The target is the sulfur carrier subunit of molybdopterin synthase from Planctomycetota, a small ubiquitin-like protein of molybdenum cofactor biosynthesis.

Target sequence: MKVTVKYSAQARAATGLGSEEIELDEPITVHDLVIRLARQHGSAFRRLALDAGGCPHPSLLVAIGDDQVRPGDHRRLASGEVVTIIPPISGG

The binder is a nanobody, numbered sequentially rather than by an antibody scheme.

Starting design: QVQLVESGGGLVQPGGRLRLSCAASGFTHKIFLTQWYRQSPGTERELVAAIMNLDDETDYGDSVKGRFTISRDNAKTTVYLEMNSLKPEDTATYYCSAKTVAGQYWGRGTQVTVSS

Structure prediction before any mutation:
């Protein structure tokens, strides 16, 4: 299955990408996707996406399509979904 | 056609109250986060208050905590800033901002002047 990840504002700067496609063997959660993306990208993106404990940062804005979800949400992704990563409130 | 329109600004005496409104129209995407910023001449915009649509979680700048309250009208895409115990230092242009998947949008601002 494939999902599309879009990066906005500081997330776009941190990854160097506007978007990317992620190939998945099976449905994973939003929580697991955020952790996987943090592992695939450099430290600037990891600091934006993860808290000190390595969990998705609660201030990160994440959307599936037009619907906001929590960055640690355990909702499983479906094929063809578009996930948007939006920088936190106070990142300036 | 996307618009954020602030209203409710004006001239008020120290210790006074004002309620600012931010009305959103023309959005084709859901608003995830609405913020109030303010700016005085010669300074950078500073965050005053924020509210998330997902859970109505709020945050405030240290200088306004306990005096200002942000709230949202669930049915009408309007966000309010209740300002109490106003001080001369609160004098600024107040801007509404909204974030969607498509980006960040700004209103034109409303002037708040706190003066004797």
């Amino acid at each position: 299955m494939k999902v599309t990840v879009k990066y906005s504002a500081q997330a776009r700067a941190a990854t160097g990408l506007g978007s990317e496609e992620i190939e998945l063997d099976e449905p994973i959660t939003v929580h697991d996707l955020v952790i996987r993306l943090a592992r695939q990208h450099g430290s600037a993106f990891r600091r934006l996406a993860l808290d000190a404990g390595g969990c998705p940062h609660p201030s990160l804005l994440v959307a599936i399509g037009d619907d906001q979800v929590r960055p640690g949400d355990h909702r499983r992704l479906a094929s063809g979904e578009v996930v948007t990563i939006i920088p936190p409130i106070s990142g300036g | 056609q996307v618009q954020l329109v602030e209203s409710g600004g004006g001239l008020v005496q120290p210790g006074g109250r004002l309620r600012l409104s931010c009305a959103a129209s023309g959005f084709t995407h859901k608003i995830f986060l609405t913020q109030w910023y303010r700016q005085s001449p010669g300074t950078e915009r500073e965050l005053v208050a924020a509210i998330m649509n997902l859970d109505d979680e709020t945050d405030y700048g240290d200088s306004v905590k306990g005096r200002f309250t942000i709230s949202r009208d669930n049915a009408k895409t309007t966000v309010y800033l209740e300002m109490n115990s106003l001080k001369p230092e609160d004098t600024a242009t107040y801007y509404c901002s909204a974030k969607t998947v498509a980006g960040q949008y700004w209103g034109r601002g409303t002037q708040v002047t706190v003066s004797s």

The site combines a largely hydrophobic strand surface (target L61, A63, T84 and I86) with a polar loop (G65 to R70) and the tail beyond (P87 to S90). The starting nanobody meets the loop through H29, K30, F32 and L54, and the strands through F32, L33, M52 and V101.

All structures and effects on binding described here are computed predictions, not measurements. Each design is made from, and compared with, the best one so far, called the template.

## Design 1: F32->Y

F32 in CDR1 packs against target A63, D66, D67, Q68 and I86. Tyrosine here is expected to reduce affinity sharply. No reliable binding mode emerges, perhaps because the added hydroxyl is hard to accommodate in this partly nonpolar spot.

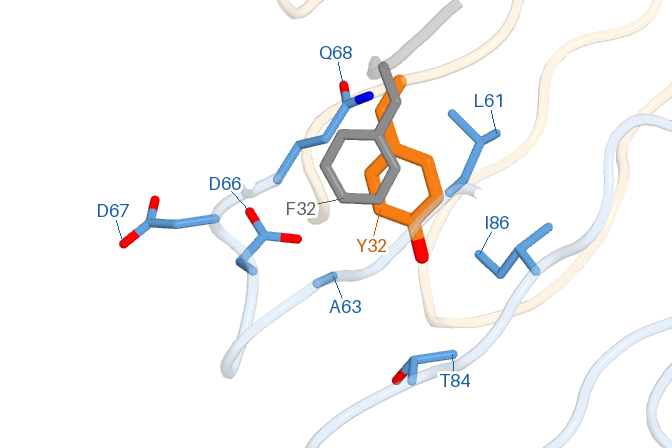
F32->Y near target A63, D66, Q68 and I86, with the old side chain gray, the new one orange and target residues blue. Here and below, any dashes link polar atoms that lie close in one sampled model; the discussion ignores those that don't recur across predictions.

## Design 2: K30->L/L54->M

K30 in CDR1 forms a salt bridge with target D67 and a backbone hydrogen bond to D66, while L54 in CDR2 rests on target Q68. The calculation strongly disfavors the pair, and the complex cannot be modelled with confidence. Leucine cannot keep the salt bridge, but either substitution could be responsible.

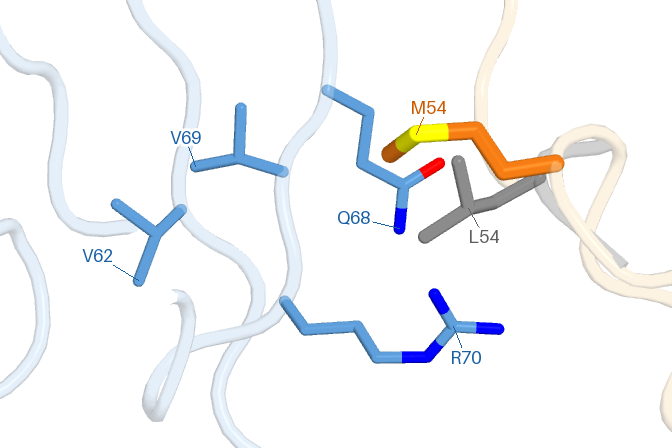
L54->M, laid onto the earlier design's pose, beside target Q68, V69 and R70.

## Design 3: M52->N

M52 in CDR2 lies against target L61. Asparagine is predicted to be beneficial, and this design becomes the template. N52 hydrogen-bonds to target Q68, while binder L54 gains a backbone hydrogen bond to Q68 and packs on target V69. The short amide seems to trade a hydrophobic contact for a better fit along the polar loop.

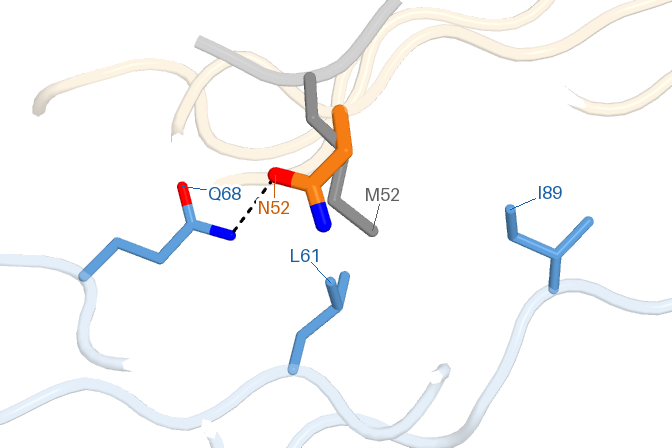
M52->N with target L61 and Q68.

## Design 4: F32->Y

With N52 in place, binder F32 touches target A63, D66, Q68 and I86. Tyrosine is again predicted to be strongly deleterious and gives no credible pose. The change in CDR2 has apparently done nothing to accommodate the hydroxyl.

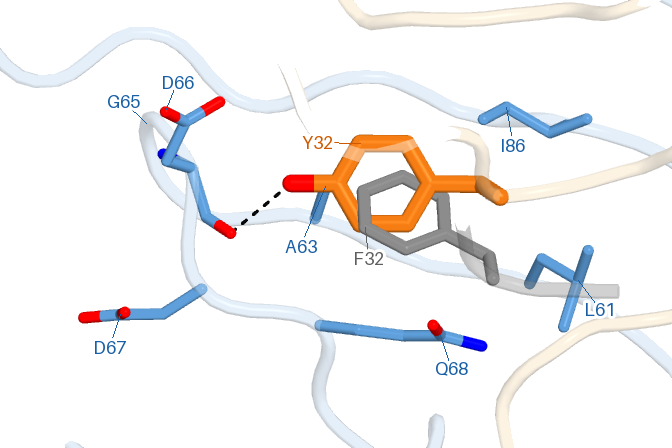
F32->Y among target A63, D66, Q68 and I86.

## Design 5: L54->F

Binder L54 now lies along target Q68, V69 and R70, its backbone bonded to Q68. Phenylalanine is expected to reduce affinity greatly, leaving the docking uncertain. Since both residues are hydrophobic, the ring's size or shape is the likely problem.

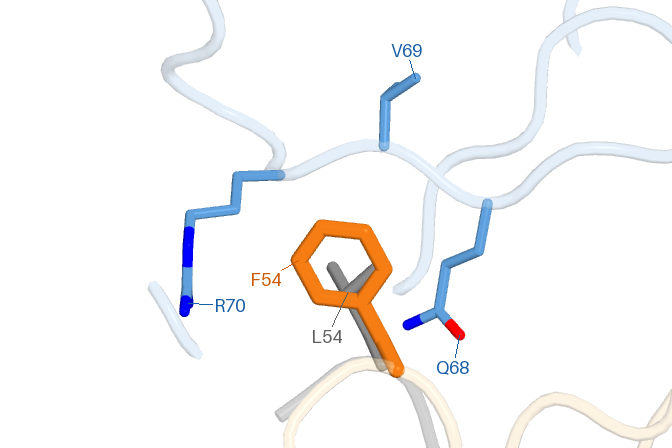
L54->F beside target Q68, V69 and R70.

## Design 6: N53->Q/D55->G

In CDR2, N53 only grazes target Q68, whereas D55 packs and forms a salt bridge with target R70. Together the substitutions are heavily disfavored by the calculation, with no dependable pose. Glycine removes the charge pair and may loosen the loop, though its effect cannot be separated from that of the glutamine.

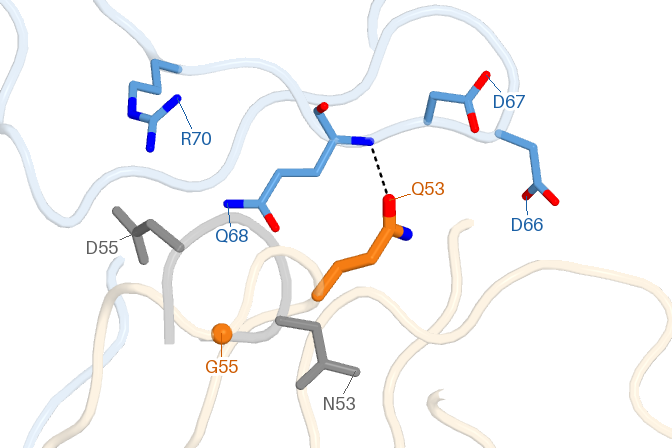
N53->Q/D55->G near target Q68 and R70.

## Design 7: H29->S/L54->E

H29 in CDR1 packs and hydrogen-bonds with target D66, and binder L54 covers target Q68 to R70. A large drop in affinity is predicted, and the nanobody finds no convincing placement. Serine may be too short to reach D66, and glutamate gives up leucine's nonpolar surface; either could matter.

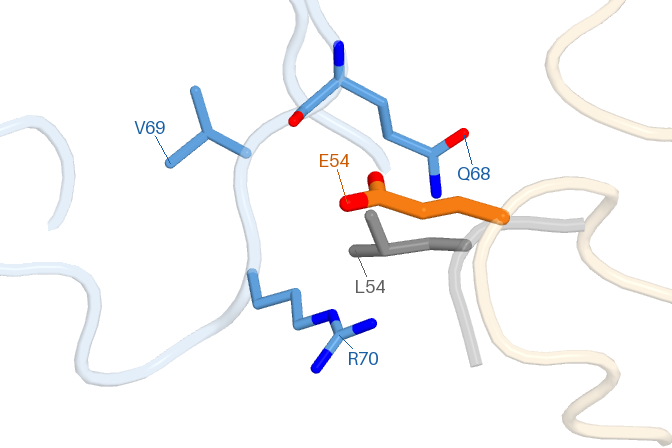
L54->E alongside target Q68, V69 and R70.

## Design 8: A50->M

A50 in CDR2 has no consistent contact with the target. Methionine is expected to enhance affinity and is carried into the template. It makes no consistent contact in this model either, so the contacts do not explain the gain.

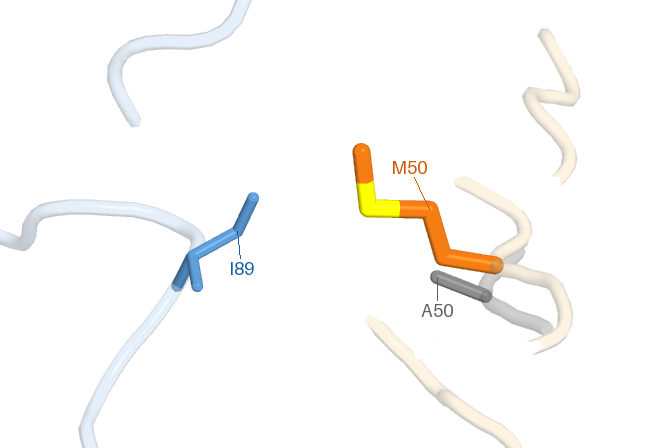
A50->M with target I89.

## Design 9: K30->N/F32->L

Binder K30 pairs with target D67 and holds D66 through its backbone, while binder F32 sits against target A63, D66, Q68 and I86. The calculation favors this combination, which becomes the template.

N30 gives up the salt bridge but keeps the backbone bond and adds hydrogen bonds to the side chain and backbone of target D66. L32 packs on target Q68 and bonds to it through its own backbone, and binder V101 regains contact with target T84. Smaller residues may let CDR1 settle closer to the loop, but neither substitution can be credited alone.

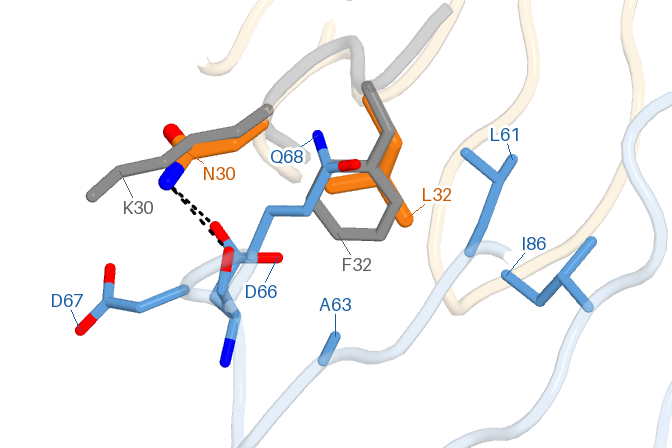
K30->N/F32->L near target D66, D67, Q68 and I86.

## Design 10: L54->P

Binder L54 still packs on target Q68, V69 and R70. Proline is predicted to be highly deleterious, and no trustworthy complex results. It lacks leucine's reach and restricts the backbone, which may distort CDR2.

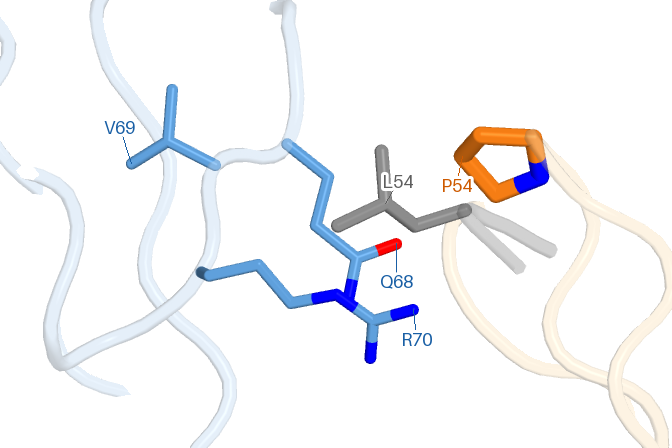
L54->P next to target Q68, V69 and R70.

## Design 11: L54->N/Q104->L

Besides replacing binder L54 on the target loop, this design alters Q104 in CDR3, which hydrogen-bonds to target S90. The pair is expected to reduce affinity substantially. N54 retains Q68 but loses V69 and R70, and L104 merely brushes S90. Both losses plausibly contribute.

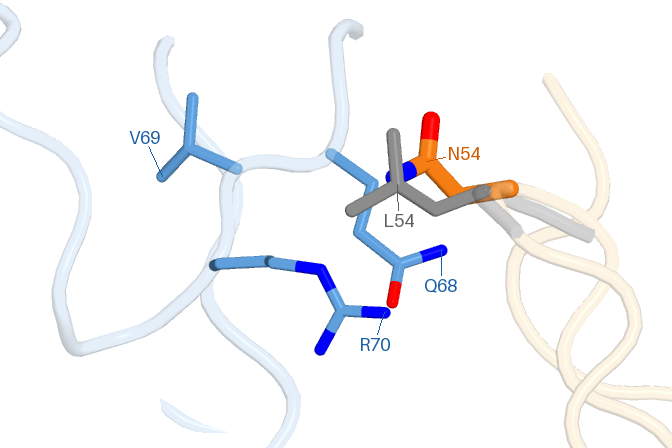
L54->N with target Q68, V69 and R70.

## Design 12: K99->F

K99 in CDR3 hydrogen-bonds to target S90 and to the backbone of P87 and P88. Phenylalanine is predicted to be neutral, so the template keeps lysine. The ring packs on target L61, I86 and P88, while binder D55 loses its packing on R70 and binder Q104 its bond to S90. New hydrophobic contact appears to offset the losses.

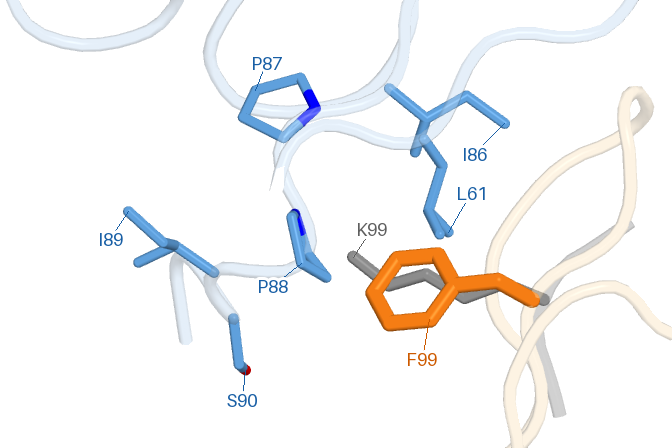
K99->F among target L61, I86, P87, P88 and S90.

## Design 13: N52->R

Binder N52 hydrogen-bonds to target Q68. Arginine is disfavored by the calculation. It bonds to the backbone of target P58 instead, and although binder L54 regains its backbone bond to Q68, binder L32 loses its own. Like the original methionine, arginine is probably too long to engage Q68 as asparagine does.

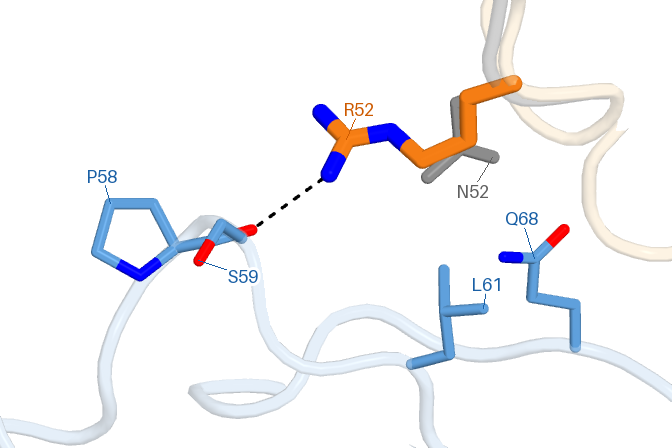
N52->R with target P58, L61 and Q68.

## Design 14: L32->S

Binder L32 packs on target Q68 and forms a backbone hydrogen bond to it. With serine, affinity is expected to fall steeply. S32 only skims target L61, Q68 and I86, suggesting that the position needs nonpolar bulk to stay seated.

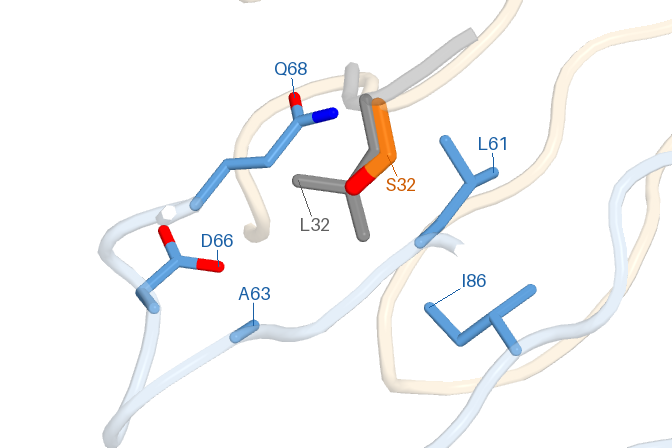
L32->S near target L61, Q68 and I86.

## Design 15: L33->S

L33 in CDR1 touches target L61 and P88. Serine is predicted to be deleterious. It keeps L61 but not P88, and binder Q35 loses its hydrogen bond to the P88 backbone. Leucine probably helps position the target's tail.

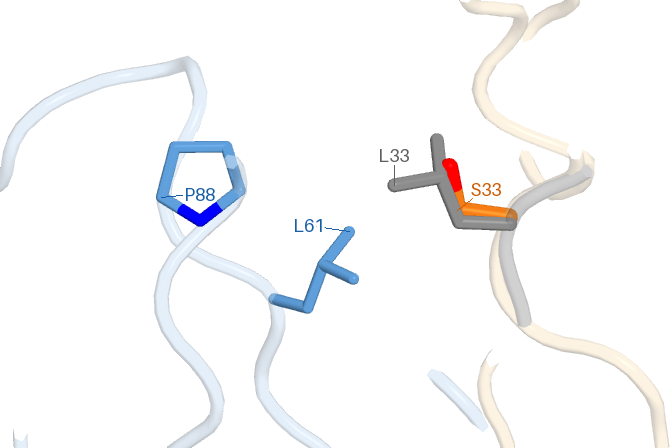
L33->S with target L61 and P88.

## Design 16: V101->I

V101 in CDR3 rests on target T84. The calculation is indifferent to isoleucine, and valine stays. I101 makes the same contact, so the extra carbon seems to add nothing useful.

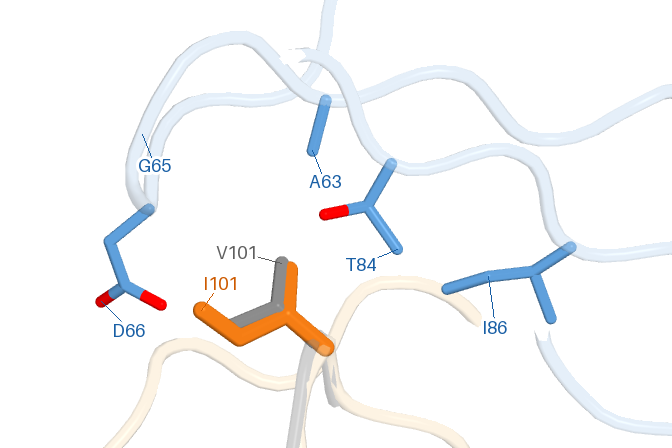
V101->I near target T84 and I86.

## Design 17: L32->Y

This design revisits binder L32, with its packing and backbone bond on target Q68. Tyrosine is strongly disfavored by the calculation. Y32 packs on target A63, D66, Q68 and I86 and hydrogen-bonds to the side chain and backbone of D66, but the backbone bond to Q68 disappears, as does binder V101's contact with T84. Accommodating the hydroxylated ring may displace its neighbors: a well-connected side chain need not improve the interface.

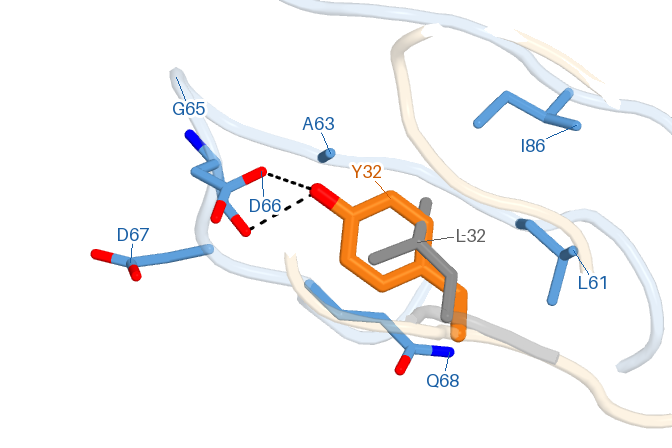
L32->Y among target A63, D66, Q68 and I86.

## Design 18: Q35->W

Q35 in CDR1 hydrogen-bonds to the backbone of target P88. Tryptophan is predicted to be markedly deleterious and makes no lasting contact of its own. Binder L32 shifts from target Q68 to L61, L54 leaves V69, and K99 exchanges its bond to P87 for packing on I86. The bulky indole seems to push the whole interface out of register.

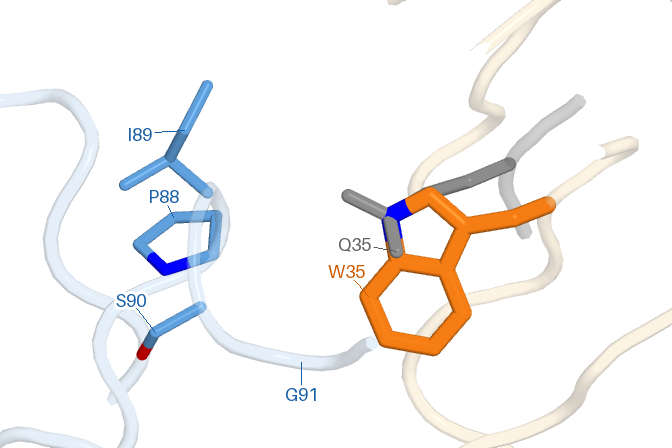
Q35->W beside target P88, I89 and S90.

## Design 19: Q104->D

Binder Q104 hydrogen-bonds to target S90. Aspartate is expected to leave affinity essentially unchanged, and the template stands. D104 preserves the bond, which likely explains the tolerance. Binder W106 gains contact with S90, and binder K99 packs on target P88 instead of bonding to its backbone.

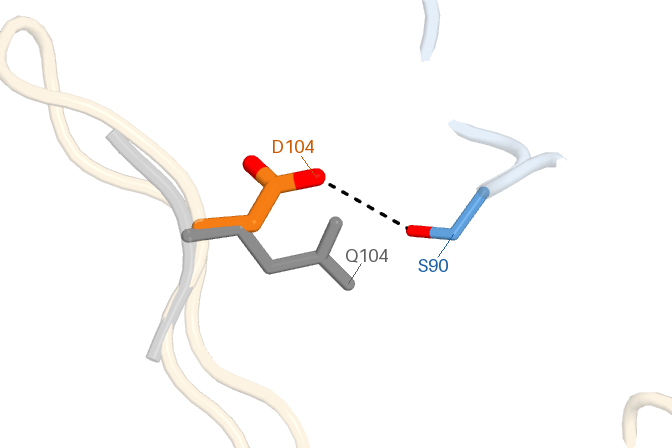
Q104->D with target S90.

## The best design

Design 9 is the best overall, carrying K30->N/F32->L/A50->M/M52->N. Its interface is modelled confidently, and it is strongly favored over the start by the calculation. In this complex, binder M50 packs on target P88, while framework Y37 bonds to the backbone of target S90 and framework L47 packs on target I89.

Final design: QVQLVESGGGLVQPGGRLRLSCAASGFTHNILLTQWYRQSPGTERELVAMINNLDDETDYGDSVKGRFTISRDNAKTTVYLEMNSLKPEDTATYYCSAKTVAGQYWGRGTQVTVSS

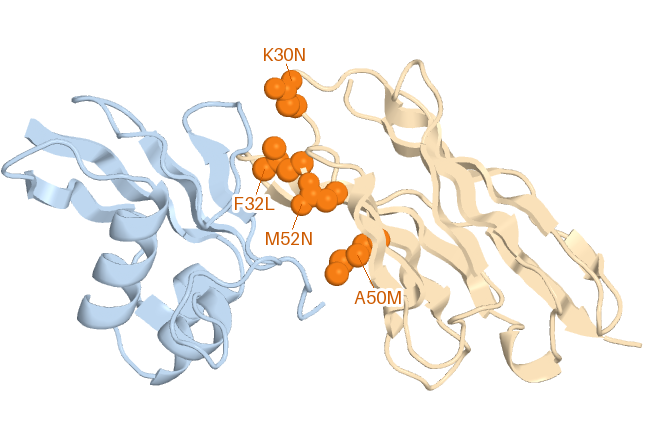
The final complex, with the target pale blue, the binder pale orange and side chains that differ from the start as orange spheres.

## What this target wants

The predictions favor a binder that holds both the polar loop and the tail. On the loop, they favor short hydrogen-bonding side chains, with binder N30 joining H29 at target D66 and N52 at Q68. Binder L32 and L54 supply aliphatic packing, and D55 pairs with target R70. The support for positions 29, 30 and 55 comes only from combined substitutions.

At the tail, the predictions favor leucine at binder position 33, methionine at 50 and glutamine at 35 around target P88. Elsewhere there is latitude: lysine or phenylalanine at 99, valine or isoleucine at 101, and glutamine or aspartate at 104.

The substitutions to avoid, by these calculations, are tyrosine or serine at 32, serine at 33, tryptophan at 35 and arginine at 52. Position 54 is best left as leucine, since phenylalanine and proline are each strongly disfavored, as is every combination that replaces it.